# Side chains of a minibinder against ATP synthase subunit delta

The target is the delta subunit of ATP synthase from Bacillaceae, or possibly one domain of it. The site considered here is a surface of helices and adjoining loops, with both hydrophobic and polar side chains.

Target sequence: MSDITVAGRYAVALFQIAKEQNLINQLEEELRIVNEIFTNDKELLNFLAHPKMTSDAKRNLLANAFTGLSSSVQNTLMLMVERHRTDEVTAMAQEFIELANEENSVADATVYTVNPLTEAEAKAVSSAFAAKIGKRNLRITNVTDSNIIGGIKLQIGNRIYDGTISGKLDRLSKQLLG

The binder has 75 residues and three helices, and starts as: MTLMQQKKATEAAEARAGTPAIRRRREALQRARIRQGIRRIRLQLERILRKMGPGGNPELRALIAANIRRLRASE

Predicted structure:
Amino acid sequence: MSDITVAGRYAVALFQIAKEQNLINQLEEELRIVNEIFTNDKELLNFLAHPKMTSDAKRNLLANAFTGLSSSVQNTLMLMVERHRTDEVTAMAQEFIELANEENSVADATVYTVNPLTEAEAKAVSSAFAAKIGKRNLRITNVTDSNIIGGIKLQIGNRIYDGTISGKLDRLSKQLLG
Amino acid sequence: MTLMQQKKATEAAEARAGTPAIRRRREALQRARIRQGIRRIRLQLERILRKMGPGGNPELRALIAANIRRLRASE
């Protein structure tokens, strides 16, 4: 059973905006800053929760502190202040970061093989290798190359994984080629 | 309403709002709290900038540095 918290609702809403605008990584960086500020200074949380401080004063502090950050982040923070949820700001930021990390568990990979991969074979390569590099999935572009030594080579960004294939990937390469 | 009743109602309204001196003190305290919050955030931004180092995202580093300068001027 999923348990939707107050912080989770704000984080999911902001994450949906970030996905639509292709700004997940930018907003993640911004929310890591927000989280660090409020986690490392408990008096800021007390200040934001203080009943004698007006909502306008709290909004002014946030607007001054985060000038230039994405409007969606600033608006989310201000909305949480307006709804008296300032004690949930760090939890919201942490939930967003977790959503972004899960989304970013996909890596683009170019996979060089002697023969073209089928869709099933590409999915097997993704499953076998993604976990080894700390990712959930690979988005694979397959390129055939008759000069491949060892049956399979993966390129992710500037890294090349050739001849260092783990037992899973090495066995898979032999199955596909054998 | 008698003149005495109207005068007492006026004085009660002024007491609830506070005197001008009390209002000015409350506003000054609130401004001081805001400045303290700004200073605390600036100090955390400086710490974050040091932790990022020169290898951090250049646009984000520049934004943080600009905010540090702006917040320092507002303290």

All structures and binding outcomes here are computational predictions, and none has been measured. Each trial alters the reference, meaning the highest-ranked design so far, and is compared with it. Target residues are identified as such, and all others belong to the binder.

## The second and third helices

What follows from combining Arg40Asn in helix 2 with Leu63Asp and Arg70Lys in helix 3? The starting design cannot be placed reliably on the target, so the old residues have no assignable partners. The trial is predicted to be harmful. Its placement is also uncertain, and contacts cannot explain the result.

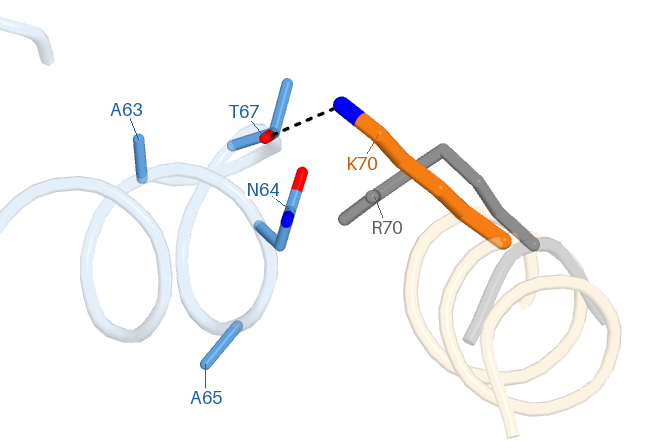
Close-up of Arg70Lys, with the old side chain gray, the new one orange, and target Ala63, Asn64, Ala65 and Thr67 blue. Each close-up shows one of several predicted models, with close polar atoms joined by dashes; only those that persist from model to model count as bonds in the text.

How does Asn67Ala fare, removing an amide from helix 3? It ranks lower than the start. Neither design has a dependable binding mode, so the amide's role stays open.

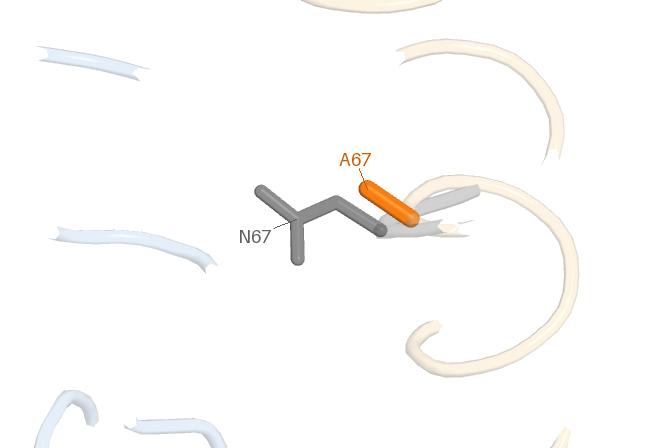
Asn67Ala, with the old binder overlaid on the new pose and no target residue near enough to draw.

What about Arg40Ala alone, which takes a long, positive side chain off helix 2? This is expected to hurt, again with no trustworthy geometry to show why. The start remains the reference.

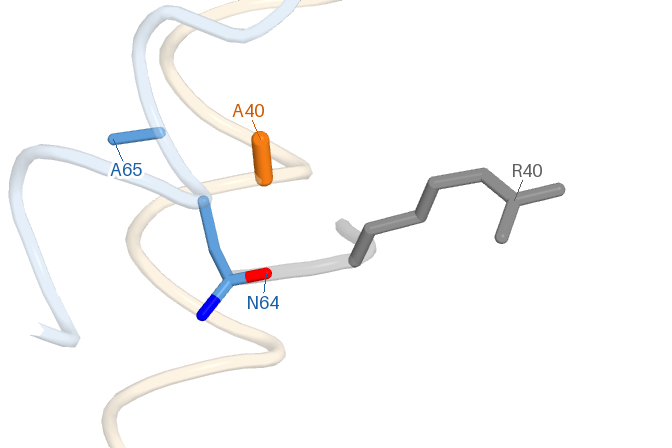
Arg40Ala near target Asn64 and Ala65, with the old binder overlaid on the new pose.

Where do Ile41Phe and Leu45Ile in helix 2, together with Asn57His in a loop, leave the design? The set is predicted to be damaging. The binder still has no settled position, and no single substitution can be blamed.

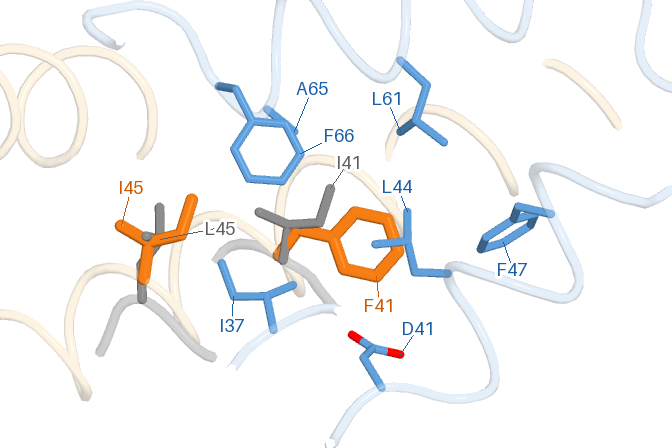
Ile41Phe and Leu45Ile among target Ile37, Leu44, Phe47, Leu61 and Phe66.

What does Gly37Asn do, adding a side chain to helix 2 where there is none? It ranks far higher and becomes the reference. The binder now takes a defined position, with Asn37 against target Phe47 and Leu61. Replacing flexible glycine may both steady the helix and fill space beside these hydrophobic residues.

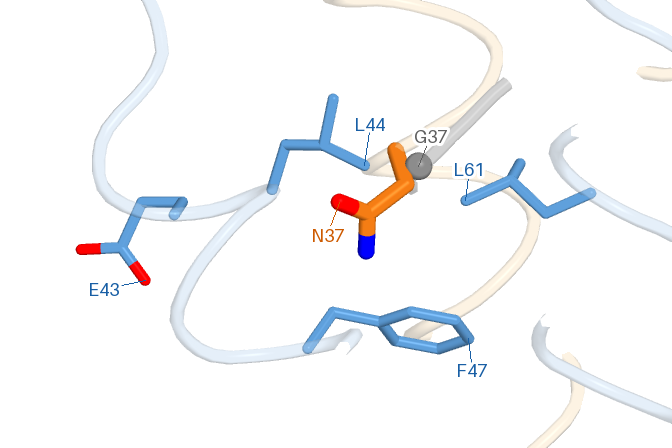
Gly37Asn with target Glu43, Leu44, Phe47 and Leu61.

Ser74, at the end of helix 3, makes no lasting contact with the target, so does Ser74Met matter? It is predicted to be helpful and is carried forward. Met74 rests on target Asn64, probably because its longer side chain spans a gap that serine cannot.

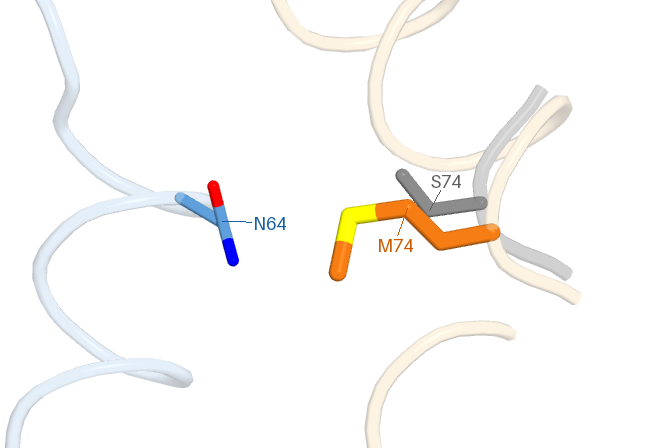
Ser74Met beside target Asn64.

## Around target Phe47 and the flanking loops

How do Arg33Leu, Asn37Gln and Arg47Glu act together on helix 2? In the reference, Arg33 grazes target Phe47, His50 and Met53, Asn37 lies against target Phe47 and Leu61, and Arg47 forms a salt bridge with target Glu36. The trial is predicted to be very harmful.

Leu33 meets target Met53, while Gln37 adds contact with target Leu44 and a hydrogen bond to target Asp41. However, Glu47 has no steady partner, Arg40 loses its salt bridge to target Asp41, and Ile41 leaves target Leu44. Reversing a charge beside an acidic surface is a plausible cause, though it is not isolated.

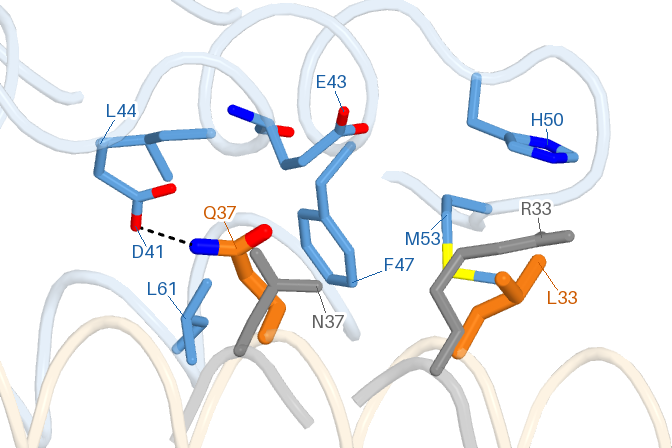
Asn37Gln and Arg33Leu with target Asp41, Leu44, Phe47, Met53 and Leu61.

What comes of Lys7Leu and Lys8Arg in helix 1, plus Leu63Ile in helix 3? Neither lysine engages the target consistently, while Leu63 touches target Gly68 and Leu69. The combination is predicted to be advantageous and becomes the reference. Ile63 keeps only target Gly68, Glu11 gains target Lys52, and Gln44 loses target Asn40. These shifts do not clearly explain the gain.

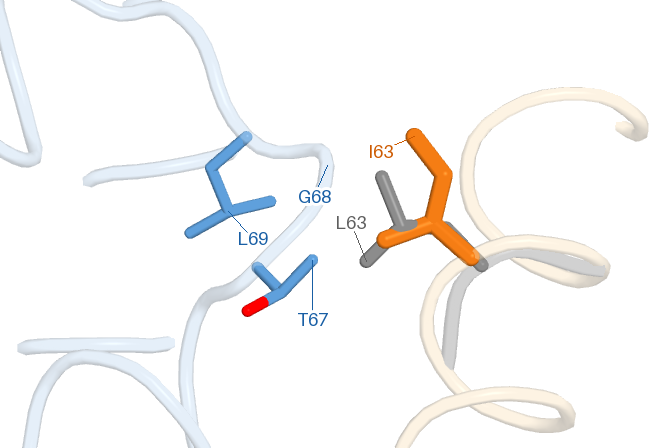
Leu63Ile beside target Thr67, Gly68 and Leu69.

What is the effect of Glu11Gln, Arg33Trp and Ile41Tyr? Glu11 touches target Lys52, Arg33 target Phe47, and Ile41 a hydrophobic patch of target Leu44, Leu61 and Ala65. The variant ranks far lower.

Those contacts persist, with Trp33 adding target His50 and Met53, and Tyr41 adding target Ile37 and Phe38. Gln44, however, loses its hydrogen bond to the backbone of target Ile37. The large rings may crowd the interface, so touching more residues need not mean a better fit.

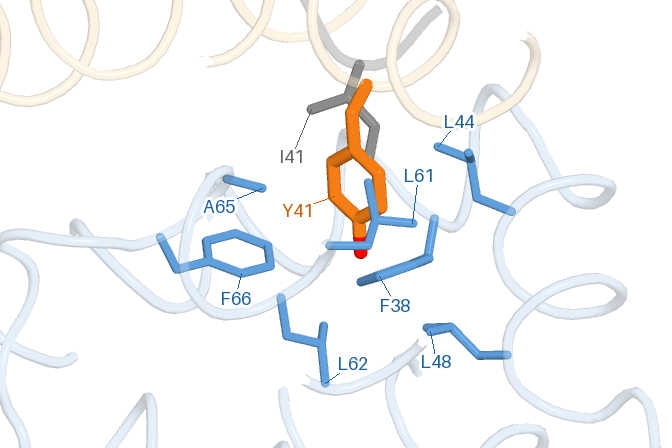
Ile41Tyr among target Phe38, Leu44, Leu61, Ala65 and Phe66.

Leu60 in helix 3 sits against target Glu29 and Ile33, so what happens with Leu60Trp? It is expected to hurt greatly. The binder can no longer be positioned reliably, which suggests that the indole ring is too large for this spot.

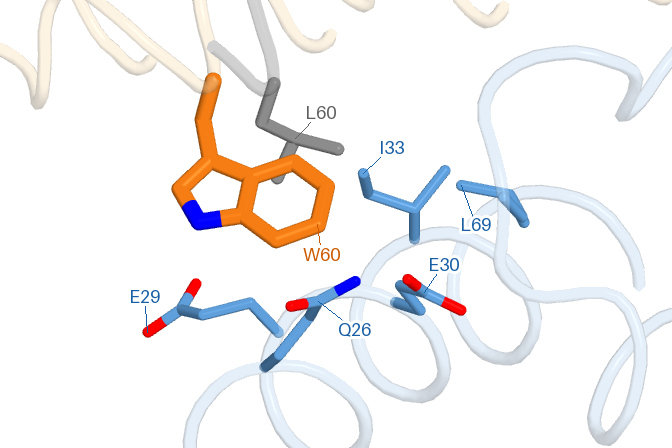
Leu60Trp with target Gln26, Glu29, Glu30, Ile33 and Leu69.

How does the charge reversal Glu11Lys play out, where helix 1 touches target Lys52? It is predicted to be harmless, with no clear gain, and the reference stands. Lys11 has no stable contact, Arg33 gains a hydrogen bond to target His50, and Gln44 moves its hydrogen bond from the backbone of target Ile37 to that of target Asn40. The lost contact may be minor, or offset by these adjustments.

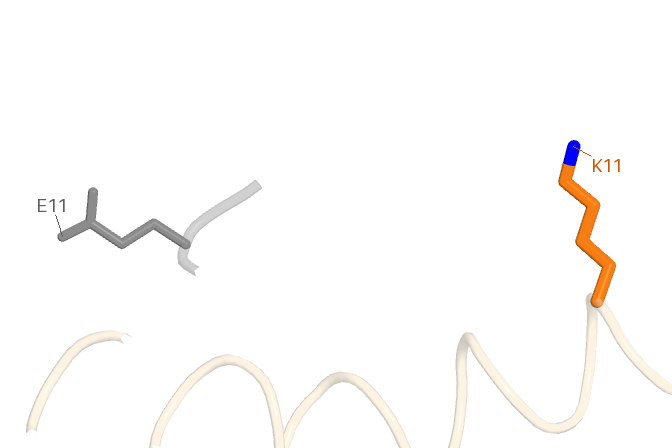
Glu11Lys, with the old binder overlaid on the new pose and no target residue within drawing range.

Does side-chain branching matter in Ile41Leu, at the patch of target Leu44, Leu61 and Ala65? The substitution is predicted to be tolerated, ranking about level, and is not kept. Leu41 holds the patch and adds target Ile37. Nearby residues gain packing, but Gln44 loses its hydrogen bond to the target backbone and Ile64 leaves target Ile33. Either aliphatic shape seems to fit.

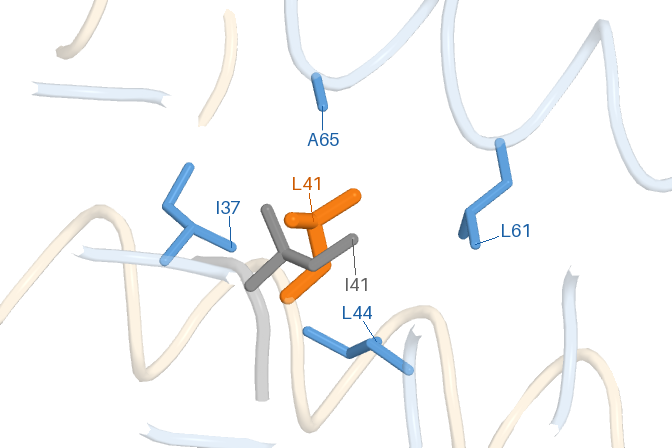
Ile41Leu among target Ile37, Leu44, Leu61 and Ala65.

What does Arg33Leu do alone, where arginine leans on target Phe47? It is expected to help and joins the reference. Leu33 keeps that contact, and Met4 in helix 1 now reaches target Asn46 and His50. A compact nonpolar side chain probably suits the aromatic ring. The earlier drop with Leu33 therefore more likely arises from Asn37Gln, Arg47Glu or the combination.

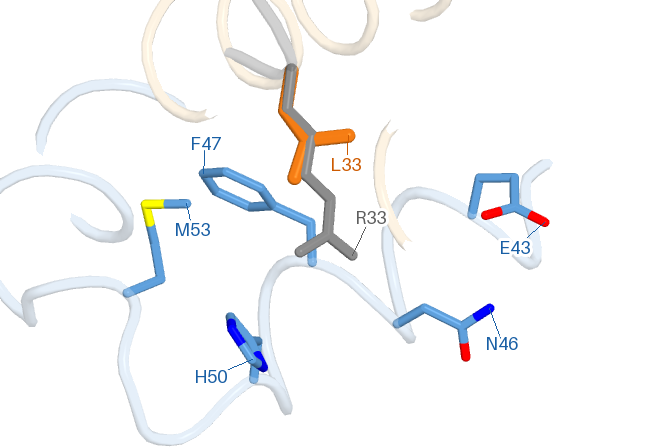
Arg33Leu with target Glu43, Asn46, Phe47, His50 and Met53.

## The acidic edge and the surface near target Asn64

How does the design respond to Asn37Glu, Arg40Pro and Leu71Tyr? Asn37 touches target Phe47 and Leu61, Arg40 forms a salt bridge with target Asp41 and touches target Glu43, and Leu71 in helix 3 covers target Asn64 and Ala65. The trial is predicted to be severely damaging.

Glu37 brings negative charge close to target Asp41 and Glu43, while Pro40 gives up the salt bridge and may distort helix 2. These costs plausibly outweigh the new hydrogen bonds from Tyr71 to the backbone of target Leu61 and Ala65.

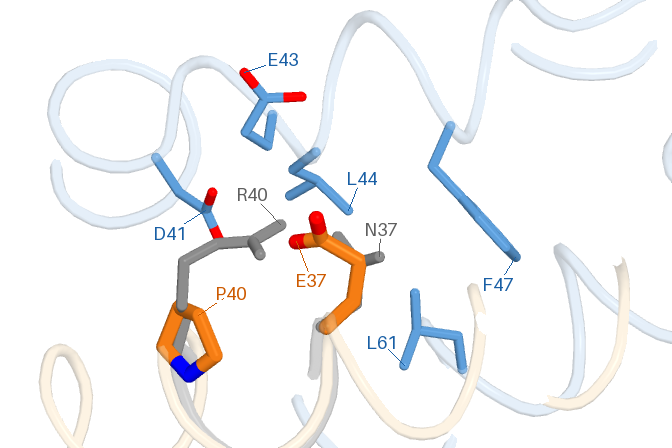
Asn37Glu and Arg40Pro with target Asp41, Glu43, Leu44, Phe47 and Leu61.

What results from Glu11Val, Arg47Lys and Asn67Ala, one in each helix? Glu11 now hydrogen-bonds to target His50 and touches target Lys52, Arg47 pairs with target Glu36, and Asn67 hydrogen-bonds to the backbone of target Ala65 and Thr67. This variant ranks far below the reference.

Val11 retains only target Lys52, Lys47 has no steady partner, and Ala67 merely brushes target Asn64 and Ala65. The missing polar interactions probably cost more than new contacts elsewhere return, though their shares cannot be separated.

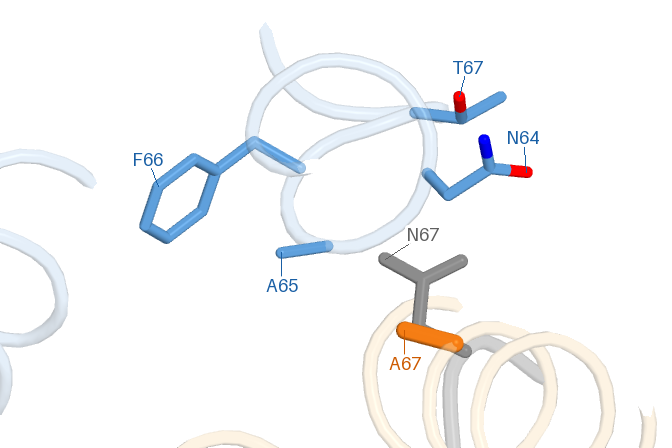
Asn67Ala beside target Asn64, Ala65, Phe66 and Thr67.

How does Asn37Thr compare, at the contact with target Phe47 and Leu61? It ranks about the same, so Asn37 stays. Thr37 touches only target Leu61, and Ile41 loses target Leu44. The position apparently accepts another small, neutral side chain.

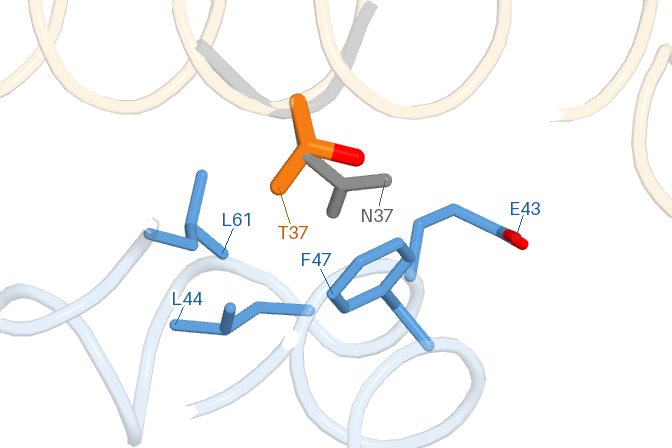
Asn37Thr with target Glu43, Leu44, Phe47 and Leu61.

What about Leu71Glu, where leucine covers target Asn64 and Ala65? It is predicted to be very harmful. Glu71 makes no lasting contact, Arg70 parts from target Thr67, and Met74 from target Asn64. A carboxylate likely prefers water to this surface, loosening the end of helix 3.

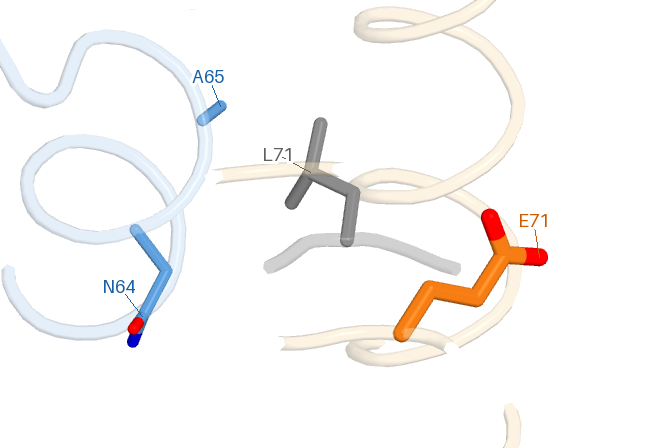
Leu71Glu beside target Asn64 and Ala65.

## The interface as a whole

The best design carries Lys7Leu, Lys8Arg, Arg33Leu, Gly37Asn, Leu63Ile and Ser74Met. It ranks far higher than the start, and its interface is modelled with confidence.

Its sequence: MTLMQQLRATEAAEARAGTPAIRRRREALQRALIRQNIRRIRLQLERILRKMGPGGNPELRAIIAANIRRLRAME

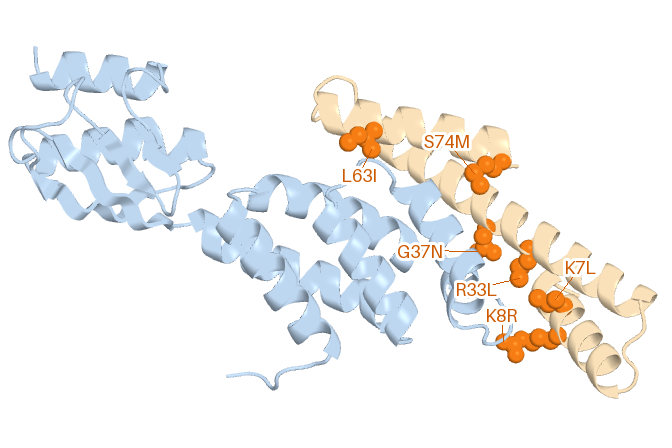
The whole complex, with the target pale blue, the binder pale orange, and side chains that differ from the start as orange spheres.

Along helix 2, the predictions favor moderately sized side chains against the target's hydrophobic surface. That means leucine at 33 on target Phe47, asparagine or threonine at 37 by target Leu61, and isoleucine or leucine at 41 among target Leu44, Leu61 and Ala65. They also favor keeping Arg40 and Arg47 opposite target Asp41 and Glu36, although Arg47 is only varied alongside other positions.

On helix 3, they favor leucine at 60 and 71, Asn67 for its hydrogen bonds to the target backbone, and methionine at 74 to reach target Asn64. Helix 1 appears more forgiving, at least at position 11.

The predictions argue most directly against glycine at 37, tryptophan at 60 and glutamate at 71. Less certainly, since the evidence comes from combined substitutions, they also disfavor large aromatic rings at 33 and 41, proline at 40, and negative charge facing the target's acidic edge.